The target was an ArsR family transcriptional regulator from Streptomyces.

Target sequence: MAKLRERKNYRRAVLRSLYGAVEHNRTEVSGTALRSELGLPDEDLSAACVYLADEGLISVEWTSHRTPAAVSLTHEGIRLMEEQEEREDRATADRARPND

Starting antibody Fv, with the heavy and light chains each numbered sequentially: VH: EVQLVESGGGLVKPGGSLRLSCAASGFYLTAVRTHWVRQTPEKRLEWVATISAGIGKTYFPDSVKGRFTISRDNAKNSLYLQMNSLRAEDTAVYYCARDSLVLIPGGYPILDVWGQGTTVTVSS VL: DIVMTQTPLSLSVTPGQPASISCKSSQRIVDDDGDTQLNWYLQKPGQSPQLLIYYASNRVSGVPDRFSGSGSGTDFTLKISRVEAEDVGVYYCMQSLFYPLTFGGGTKVEIK

This is the structural model for those sequences.
């Protein structure tokens, strides 16, 4: 259970990191930068990237050790993240509150 | 390594203005929400501003709304807090903080990385 | 605004003994997915706050397992099973379900 939930979080974290880089003309993010930023074991980072690539959300260049060398967001990945950002902004800001 | 470093604090008279800076490294500020949180001399923590990921929607509590502005310079990967019409009660240590990249599956704020803080003193 | 009330204001603990900190919210802070939006922070002397616990009970990676969070609804507890010298500081709870984000008043933990 915690391991499955963590894997979902890892996939989302990869997407968020790449989405943050979009302003830089969608320049690739190195696998080294992702590892350092996210603090994930190589196996978990690689598994997240395999999943996201299979979904058509990212493009991955692989090292000879089966780790990501370079990663970028596809158009579909960008569109997904724009939709998720809108939902996240609503979750906190728009929630009705009981009278204080 | 992921890091936030604040600067720009100082002594200012009531009614004055001050701009705080927060330099981020190891992640892009546009990837997650970022926040300003202040700590009063009484050691209370108060949230004072948020800027969202991506397009940068902004949020403020009533206590600073209309006086404070939060902004981001994506090229410098830096966050700013512009404070106007300062009052004695704005005296505090000001921290910048970010949402966790890894821990927020539901999209609610979890502030996992904080800077060291910068001190603002508003006094005659 | 959601008011977060912490008790006690301070604790003086013999090394190796347990400590327990209470945080109460003025309303429920459970989201639509059933996750409790309650975080615990430790501010060690001279340092900025650091995240210990999220979702009321989940330890951040690297946080010792002597720290445990519990509770639901409006009543929350942080427990330290065996207090060590490095655990000295001020503990804060925070809710993040609604803006404004609000913190508890803090609980100072000292070694006696």
């Amino acid at each position: 259970m915690a391991k499955l939930r963590e894997r979902k979080n890892y996939r989302r974290a990869v997407l968020r990191s790449l989405y943050g880089a979009v302003e830089h003309n969608r320049t690739e993010v190195s696998g080294t930068a992702l590892r350092s930023e996210l603090g994930l074991p190589d196996e978990d980072l690689s598994a997240a990237c395999v999943y996201l690539a299979d979904e058509g959300l990212i493009s991955v260049e692989w090292t000879s050790h089966r780790t990501p060398a370079a990663v970028s967001l596809t158009h579909e990945g960008i569109r997904l993240m724009e939709e998720q950002e809108e939902r996240e902004d609503r979750a906190t800001a728009d929630r009705a509150r009981p009278n204080d | 390594e992921v890091q936030l470093v604040e600067s720009g604090g100082g002594l200012v008279k009531p009614g004055g203005s001050l701009r705080l800076s927060c330099a981020a490294s190891g992640f892009y500020l546009t990837a997650v929400r970022t926040h300003w949180v202040r700590q009063t001399p009484e050691k209370r923590l108060e949230w004072v501003a948020t800027i969202s990921a991506g397009i940068g929607k902004t949020y403020f509590p009533d206590s600073v709304k209309g006086r404070f502005t939060i902004s981001r310079d994506n090229a410098k990967n830096s966050l700013y807090l512009q404070m106007n019409s300062l009052r004695a009660e704005d005296t505090a240590v000001y921290y910048c903080a970010r949402d966790s990249l890894v821990l927020i599956p539901g999209g609610y704020p979890i502030l996992d990385v904080w800077g060291q803080g910068t001190t603002v003193t508003v006094s005659s | 605004d959601i008011v977060m009330t912490q008790t006690p204001l301070s604790l003086s603990v013999t090394p190796g003994q347990p400590a327990s900190i209470s945080c109460k919210s003025s309303q429920r802070i459970v989201d639509d997915d059933g996750d409790t939006q309650l975080n615990w922070y430790l501010q060690k002397p001279g340092q900025s706050p650091q995240l210990l616990i999220y979702y009321a009970s989940n330890r951040v990676s690297g946080v010792p397992d002597r720290f445990s969070g519990s509770g639901s609804g409006t009543d929350f507890t942080l427990k330290i099973s065996r207090v060590e010298a490095e655990d000295v500081g001020v503990y804060y709870c925070m809710q993040s379900l609604f803006y404004p984000l609000t913190f508890g008043g803090g609980t100072k933990v000292e070694i006696k």

All the structures and effects described here came from computational prediction, and none has been checked by experiment.

The first candidate changed A to E at position 53 of the heavy chain, in CDR-H2, where the alanine only grazed the target's E85. This was a predicted loss, and the starting design remained the baseline. The variant could not be placed on the target with confidence, so there were no new contacts to read. A likely difficulty was that glutamate brought extra bulk and a negative charge up against an acidic target residue.

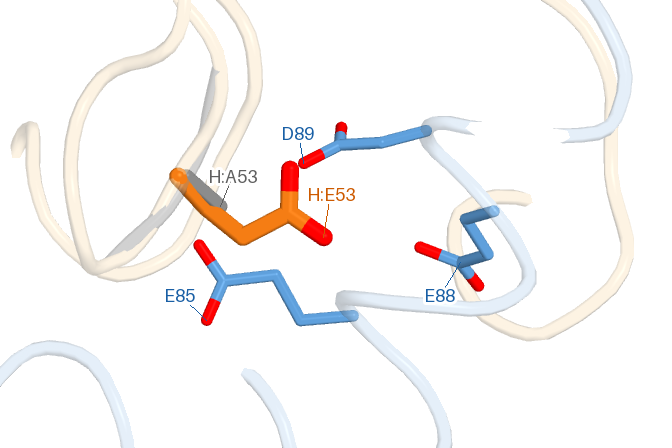
Heavy A to E at position 53, laid onto the earlier design's pose, with the old side chain in gray, the new one in orange and target residues E85, E88 and D89 in blue. These views use one predicted model apiece and draw its polar contacts as dashes; some don't hold up in repeat predictions, and the text doesn't count them.

In CDR-H1, heavy T30 lay against the target's G20 and hydrogen bonded to its backbone. Changing T to M at position 30 was expected to hurt, and the change was dropped. No reliable arrangement of the complex emerged. Glycine leaves the backbone of a helix accessible to a short hydroxyl-bearing side chain, and methionine, being longer and lacking the hydroxyl, probably could not use that surface in the same way.

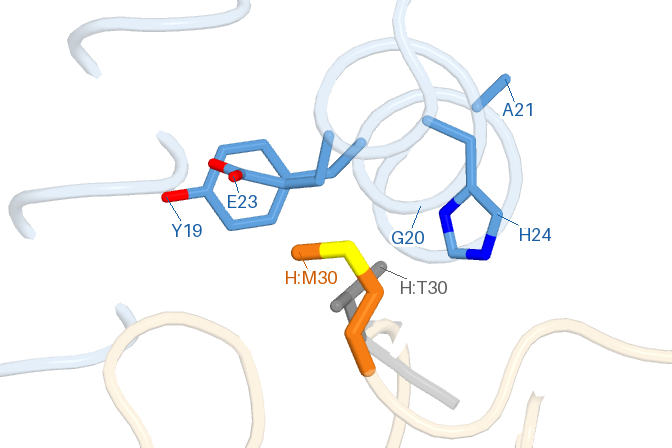
Heavy T to M at position 30, with target residues Y19, G20, A21, E23 and H24.

Next came I to S at position 104 of the heavy chain, a CDR-H3 site where the isoleucine had no consistent contact with the target. The result was a predicted gain, and this candidate became the baseline. The serine found no steady partner either, and light F98 lost its packing against the target's R95, so the contacts did not explain the gain. A small polar residue may simply have suited the loop better than a hydrophobic one with nothing on the target to cover.

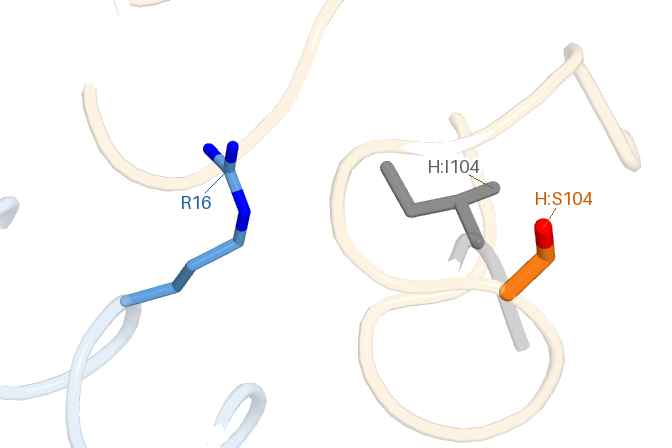
Heavy I to S at position 104, with target residue R16.

Heavy Y28, in CDR-H1, rested on the target's G20, A21 and H24, along one face of a helix. Changing Y to T at position 28 produced a large predicted loss, and the tyrosine stayed. The variant had no trustworthy pose. Small residues such as glycine and alanine leave a shallow patch that a flat ring can cover, and threonine was presumably too short to span it.

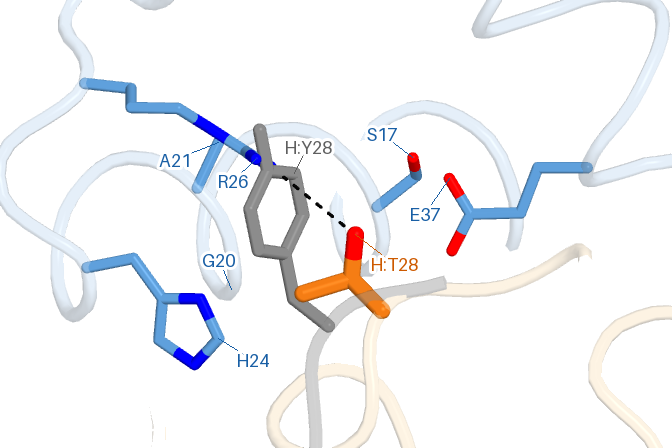
Heavy Y to T at position 28, with target residues S17, G20, A21, H24, R26 and E37.

Another candidate changed Y to M at position 28 of the heavy chain, replacing the same ring over the target's G20, A21 and H24. It was expected to hurt, though less severely than threonine, and was set aside. Methionine reached the target's H24 and R26 but left G20 and A21 uncovered. Heavy T30 and heavy N77 lost their hydrogen bonds to that histidine, and heavy Y59 came away from the target's T92. At the target's R95, light D32 gained a salt bridge and light F98 gained packing, apparently without making up the difference. The rigid ring may have helped to seat its neighbors as well as covering the helix.

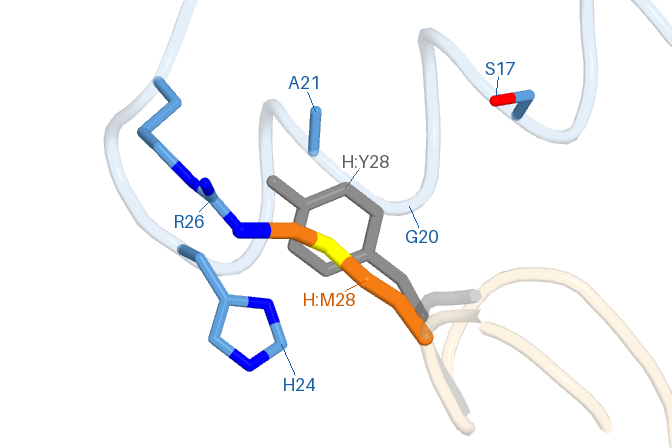
Heavy Y to M at position 28, with target residues S17, G20, A21, H24 and R26.

On the light chain, L97 in CDR-L3 made only glancing contact with the target's R95. Changing L to I at position 97 left the prediction essentially unchanged, so the baseline kept its leucine. Isoleucine brushed the arginine just as lightly, while light F98 lost its contact with the target's P98. With so little of the side chain engaged, moving its branch point probably mattered little.

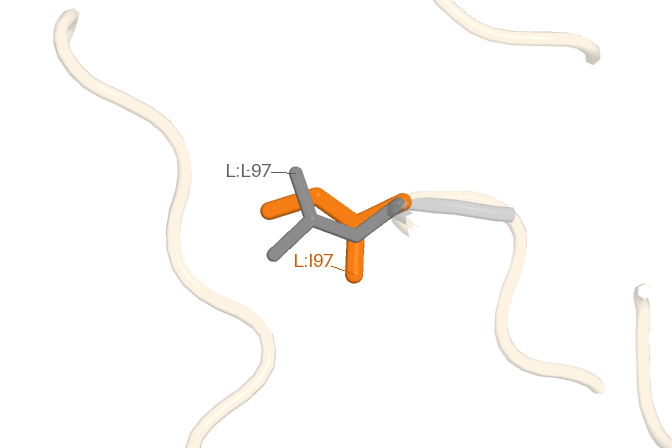
Light L to I at position 97, with no target residue near enough to be drawn.

The adjacent change was F to I at position 98 of the light chain, where the phenylalanine leaned on the target's P98. This was expected neither to help nor to hurt, and it was not carried forward. Isoleucine made only marginal contact with the target's R95. As with the previous candidate, the ring's contact with the proline seemed to be dispensable.

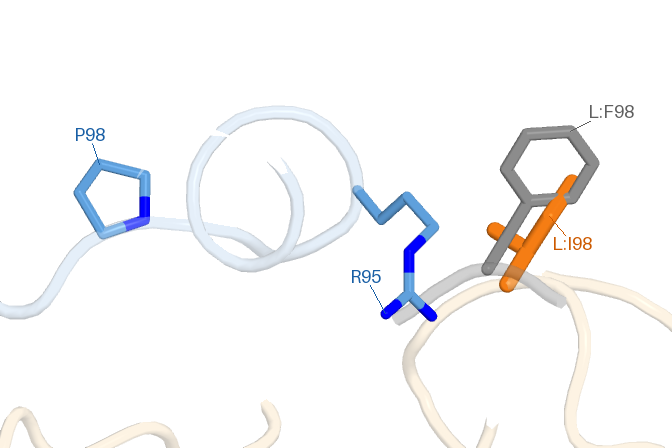
Light F to I at position 98, with target residues R95 and P98.

Back in CDR-H1, heavy R33 hydrogen bonded to the target's T92 but held its positive charge close to that of the target's R95. A change of R to Y at position 33 was expected to help, and it joined heavy S104 in the baseline. Tyrosine kept a hydrogen bond to the target's T92, packed against it and also bonded to the target's D89. The target's R95 now took a hydrogen bond from the backbone of heavy G107 and packing from light F98, which left the target's P98. Heavy A31 lost a backbone hydrogen bond to the target's R16, and heavy L101 lost contact with the target's A13. The likeliest reading was that a neutral ring relieved the repulsion, preserved the polar contact and let the target's arginine settle among the binder's loops.

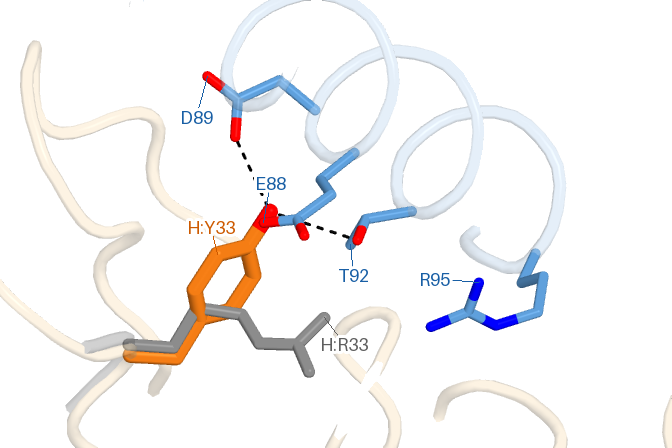
Heavy R to Y at position 33, with target residues E88, D89, T92 and R95.

Light Y99, in CDR-L3, sat against the target's T92 and A96 and shared a backbone-to-backbone hydrogen bond with its R95. With Y to W at position 99, the predicted loss was large, and the baseline stood. Tryptophan touched the target's R95 and A96, but the backbone bond and the contact with its T92 were gone. Light L97 lost its backbone bond to that arginine, light F98 lost its packing there, and heavy Y59 came off the target's A96. The larger ring seemed to have pried apart a closely fitted region.

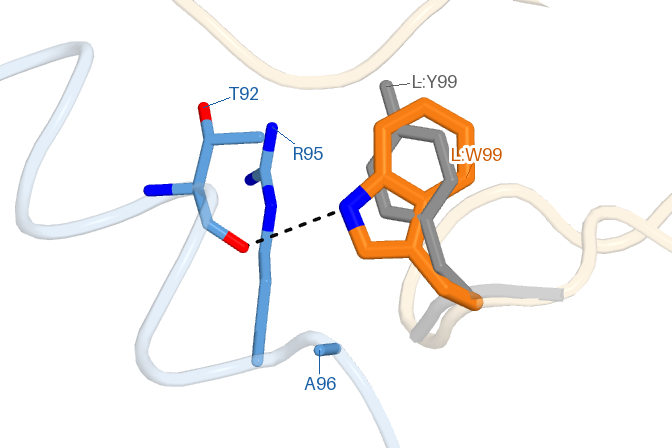
Light Y to W at position 99, with target residues T92, R95 and A96.

The following candidate changed Y to L at position 28 of the heavy chain. In this baseline the tyrosine covered the target's G20, A21 and H24 and also hydrogen bonded to its R26. The change was expected to hurt and was not kept. Leucine held on to the target's A21 and H24 but gave up the glycine and the hydrogen bond, which suggested that hydrophobic bulk could do only part of the tyrosine's job.

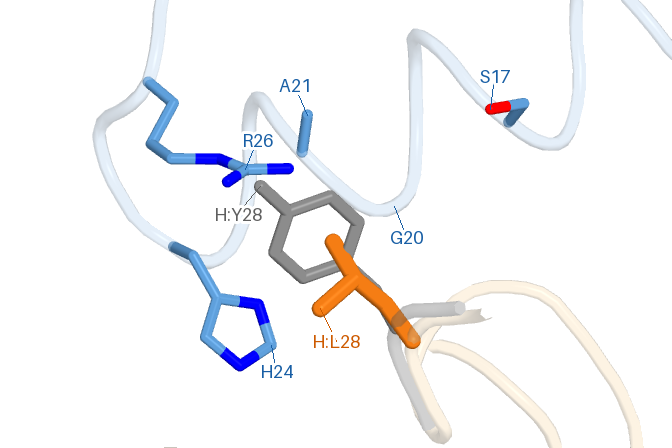
Heavy Y to L at position 28, with target residues S17, G20, A21, H24 and R26.

The same helix contacts and the bond to the target's R26 were in play for Y to N at position 28 of the heavy chain. A large predicted loss followed, leaving the baseline as it was. The placement of this variant was too uncertain to interpret. Asparagine can form hydrogen bonds, but like threonine it is short and polar, and both fared worse against their baselines than methionine and leucine did. Reach and nonpolar surface therefore appeared to matter most here, with tyrosine supplying both along with a hydroxyl.

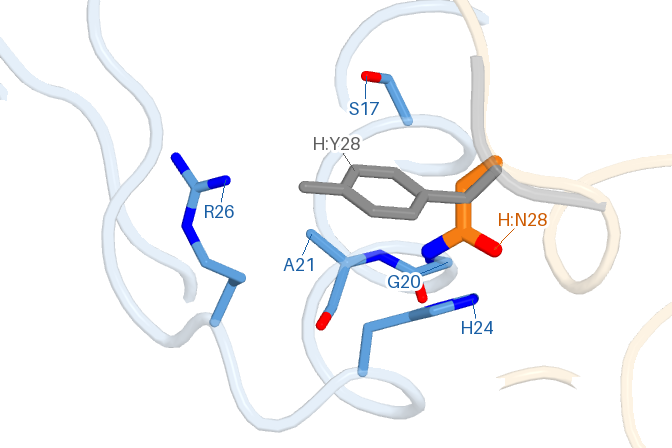
Heavy Y to N at position 28, laid onto the earlier design's pose, with target residues S17, G20, A21, H24 and R26.

Light F98 was by now packed against the target's R95, and the next change was F to L at position 98. It came out as a predicted loss, so phenylalanine was retained. Leucine scarcely reached the arginine, and the backbone of heavy G107 lost its bond to it, although heavy A31 regained its backbone bond to the target's R16. A flat ring suits the guanidinium group of arginine better than an aliphatic side chain does. Isoleucine had been tolerated on a baseline where the ring lay on the target's P98, so the contrast may have reflected the ring's new role more than any difference between the two isomers.

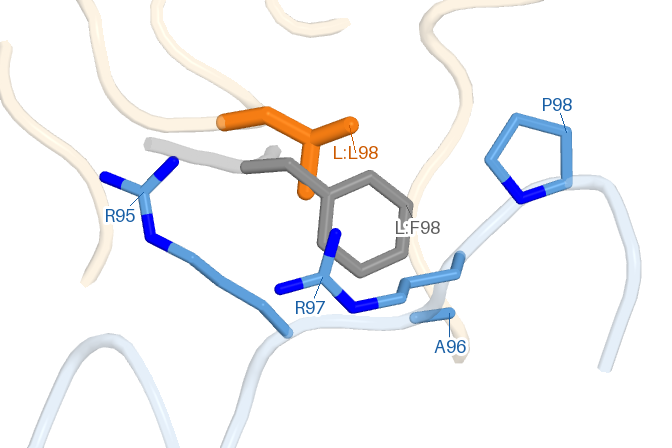
Light F to L at position 98, with target residues R95, A96, R97 and P98.

In CDR-L2, light V60 had no lasting contact with the target. Changing V to A at position 60 made no appreciable difference to the prediction, and the valine stayed. Alanine was equally uninvolved, as one might expect at a site away from the interface. Light Y55 picked up a contact with the target's R5, with no evident benefit.

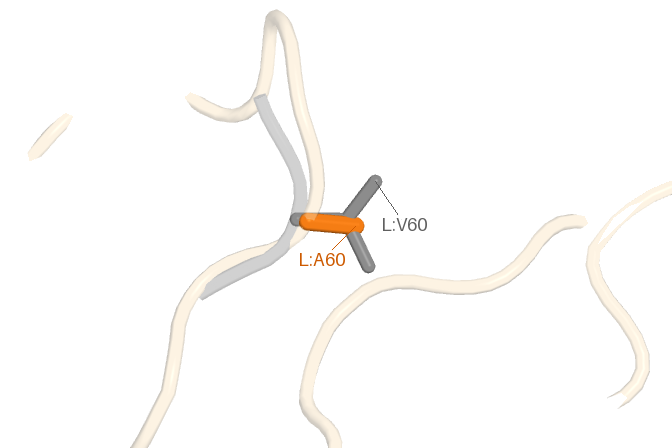
Light V to A at position 60, with no target residue close enough to show.

Heavy G54, in CDR-H2, hydrogen bonded through its backbone to the target's E85. The change of G to A at position 54 brought a predicted gain and was taken into the baseline. The backbone bond survived, and the alanine nestled against the target's Y19 and E23. Next door, heavy I55 gained packing on the target's E85, E86 and D89. The added methyl group probably filled a small gap, and it may also have steadied the loop, since alanine allows less backbone freedom than glycine.

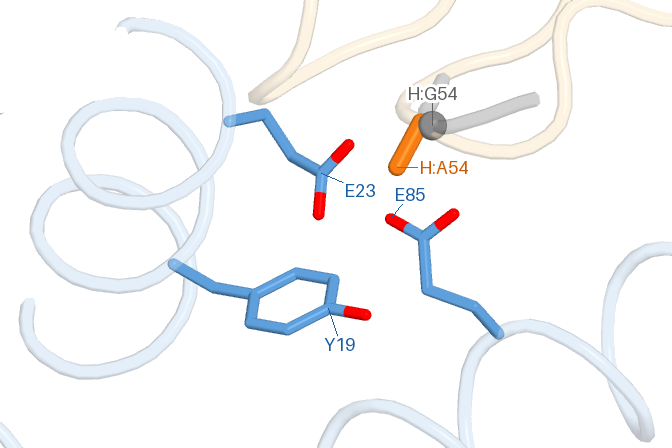
Heavy G to A at position 54, with target residues Y19, E23 and E85.

In CDR-H3, the ring of heavy Y108 lay against the target's R95. Changing Y to D at position 108 was expected to hurt badly, and the tyrosine was kept. Aspartate formed a salt bridge with the target's R97 in place of that packing. Light Y99 gained contact with the target's R95, while heavy S104 lost a backbone hydrogen bond that it had by then formed with the target's R16. A salt bridge to a neighboring arginine was apparently a poor substitute for the broad aromatic contact.

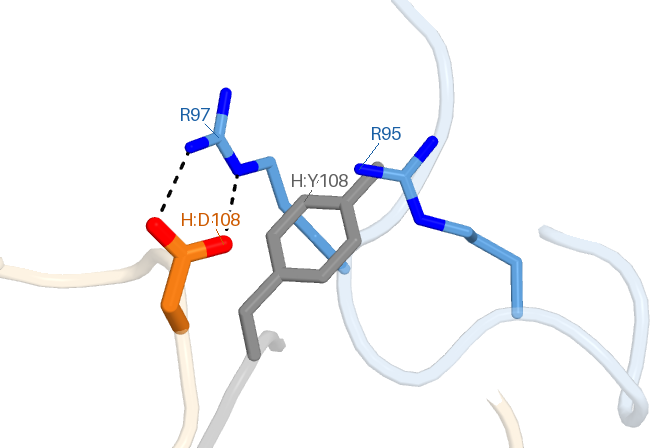
Heavy Y to D at position 108, with target residues R95 and R97.

The best design overall carried three heavy chain changes: R to Y at position 33, G to A at position 54 and I to S at position 104. Together they gave a large predicted gain over the start, with a confidently modelled interface.

Final design: VH: EVQLVESGGGLVKPGGSLRLSCAASGFYLTAVYTHWVRQTPEKRLEWVATISAAIGKTYFPDSVKGRFTISRDNAKNSLYLQMNSLRAEDTAVYYCARDSLVLSPGGYPILDVWGQGTTVTVSS VL: DIVMTQTPLSLSVTPGQPASISCKSSQRIVDDDGDTQLNWYLQKPGQSPQLLIYYASNRVSGVPDRFSGSGSGTDFTLKISRVEAEDVGVYYCMQSLFYPLTFGGGTKVEIK

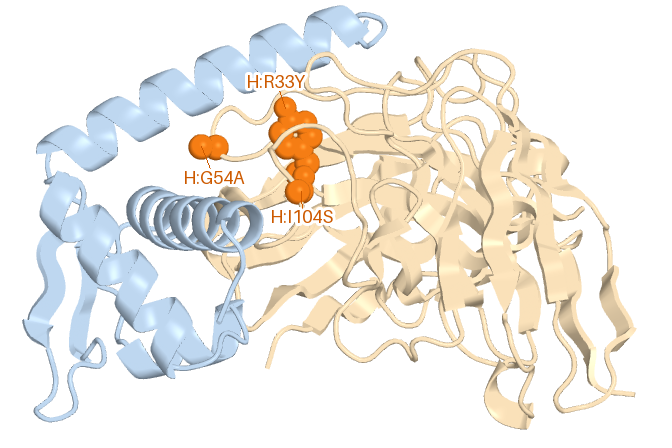
The whole final complex, with the target in pale blue, the binder in pale orange and the side chains that differ from the start as orange spheres.

Against this target, the predictions favored aromatic side chains at two patches. On the target's G20, A21, H24 and R26, they preferred tyrosine at heavy 28 to every replacement tried, with a small hydrogen-bonding threonine at heavy 30. Around the target's T92, R95 and A96, they favored a cluster of neutral rings, made up of heavy Y33, Y59 and Y108 and light F98 and Y99, with backbone hydrogen bonds helping to hold the arginine. Small side chains did better elsewhere: alanine at heavy 54 against the target's Y19 and E23, alanine at heavy 53 and serine at heavy 104. Heavy L101 and V102 packed around the target's L38, and light D35 paired with its R5, but those positions were not varied.

The predictions argued against placing like charges together, whether glutamate at heavy 53 near the target's E85 or arginine at heavy 33 near its R95. They also disfavored larger side chains at heavy 30 and light 99, and they penalized heavily the exchange of a well-seated ring at heavy 28 or 108 for a short polar residue, even one that formed a salt bridge.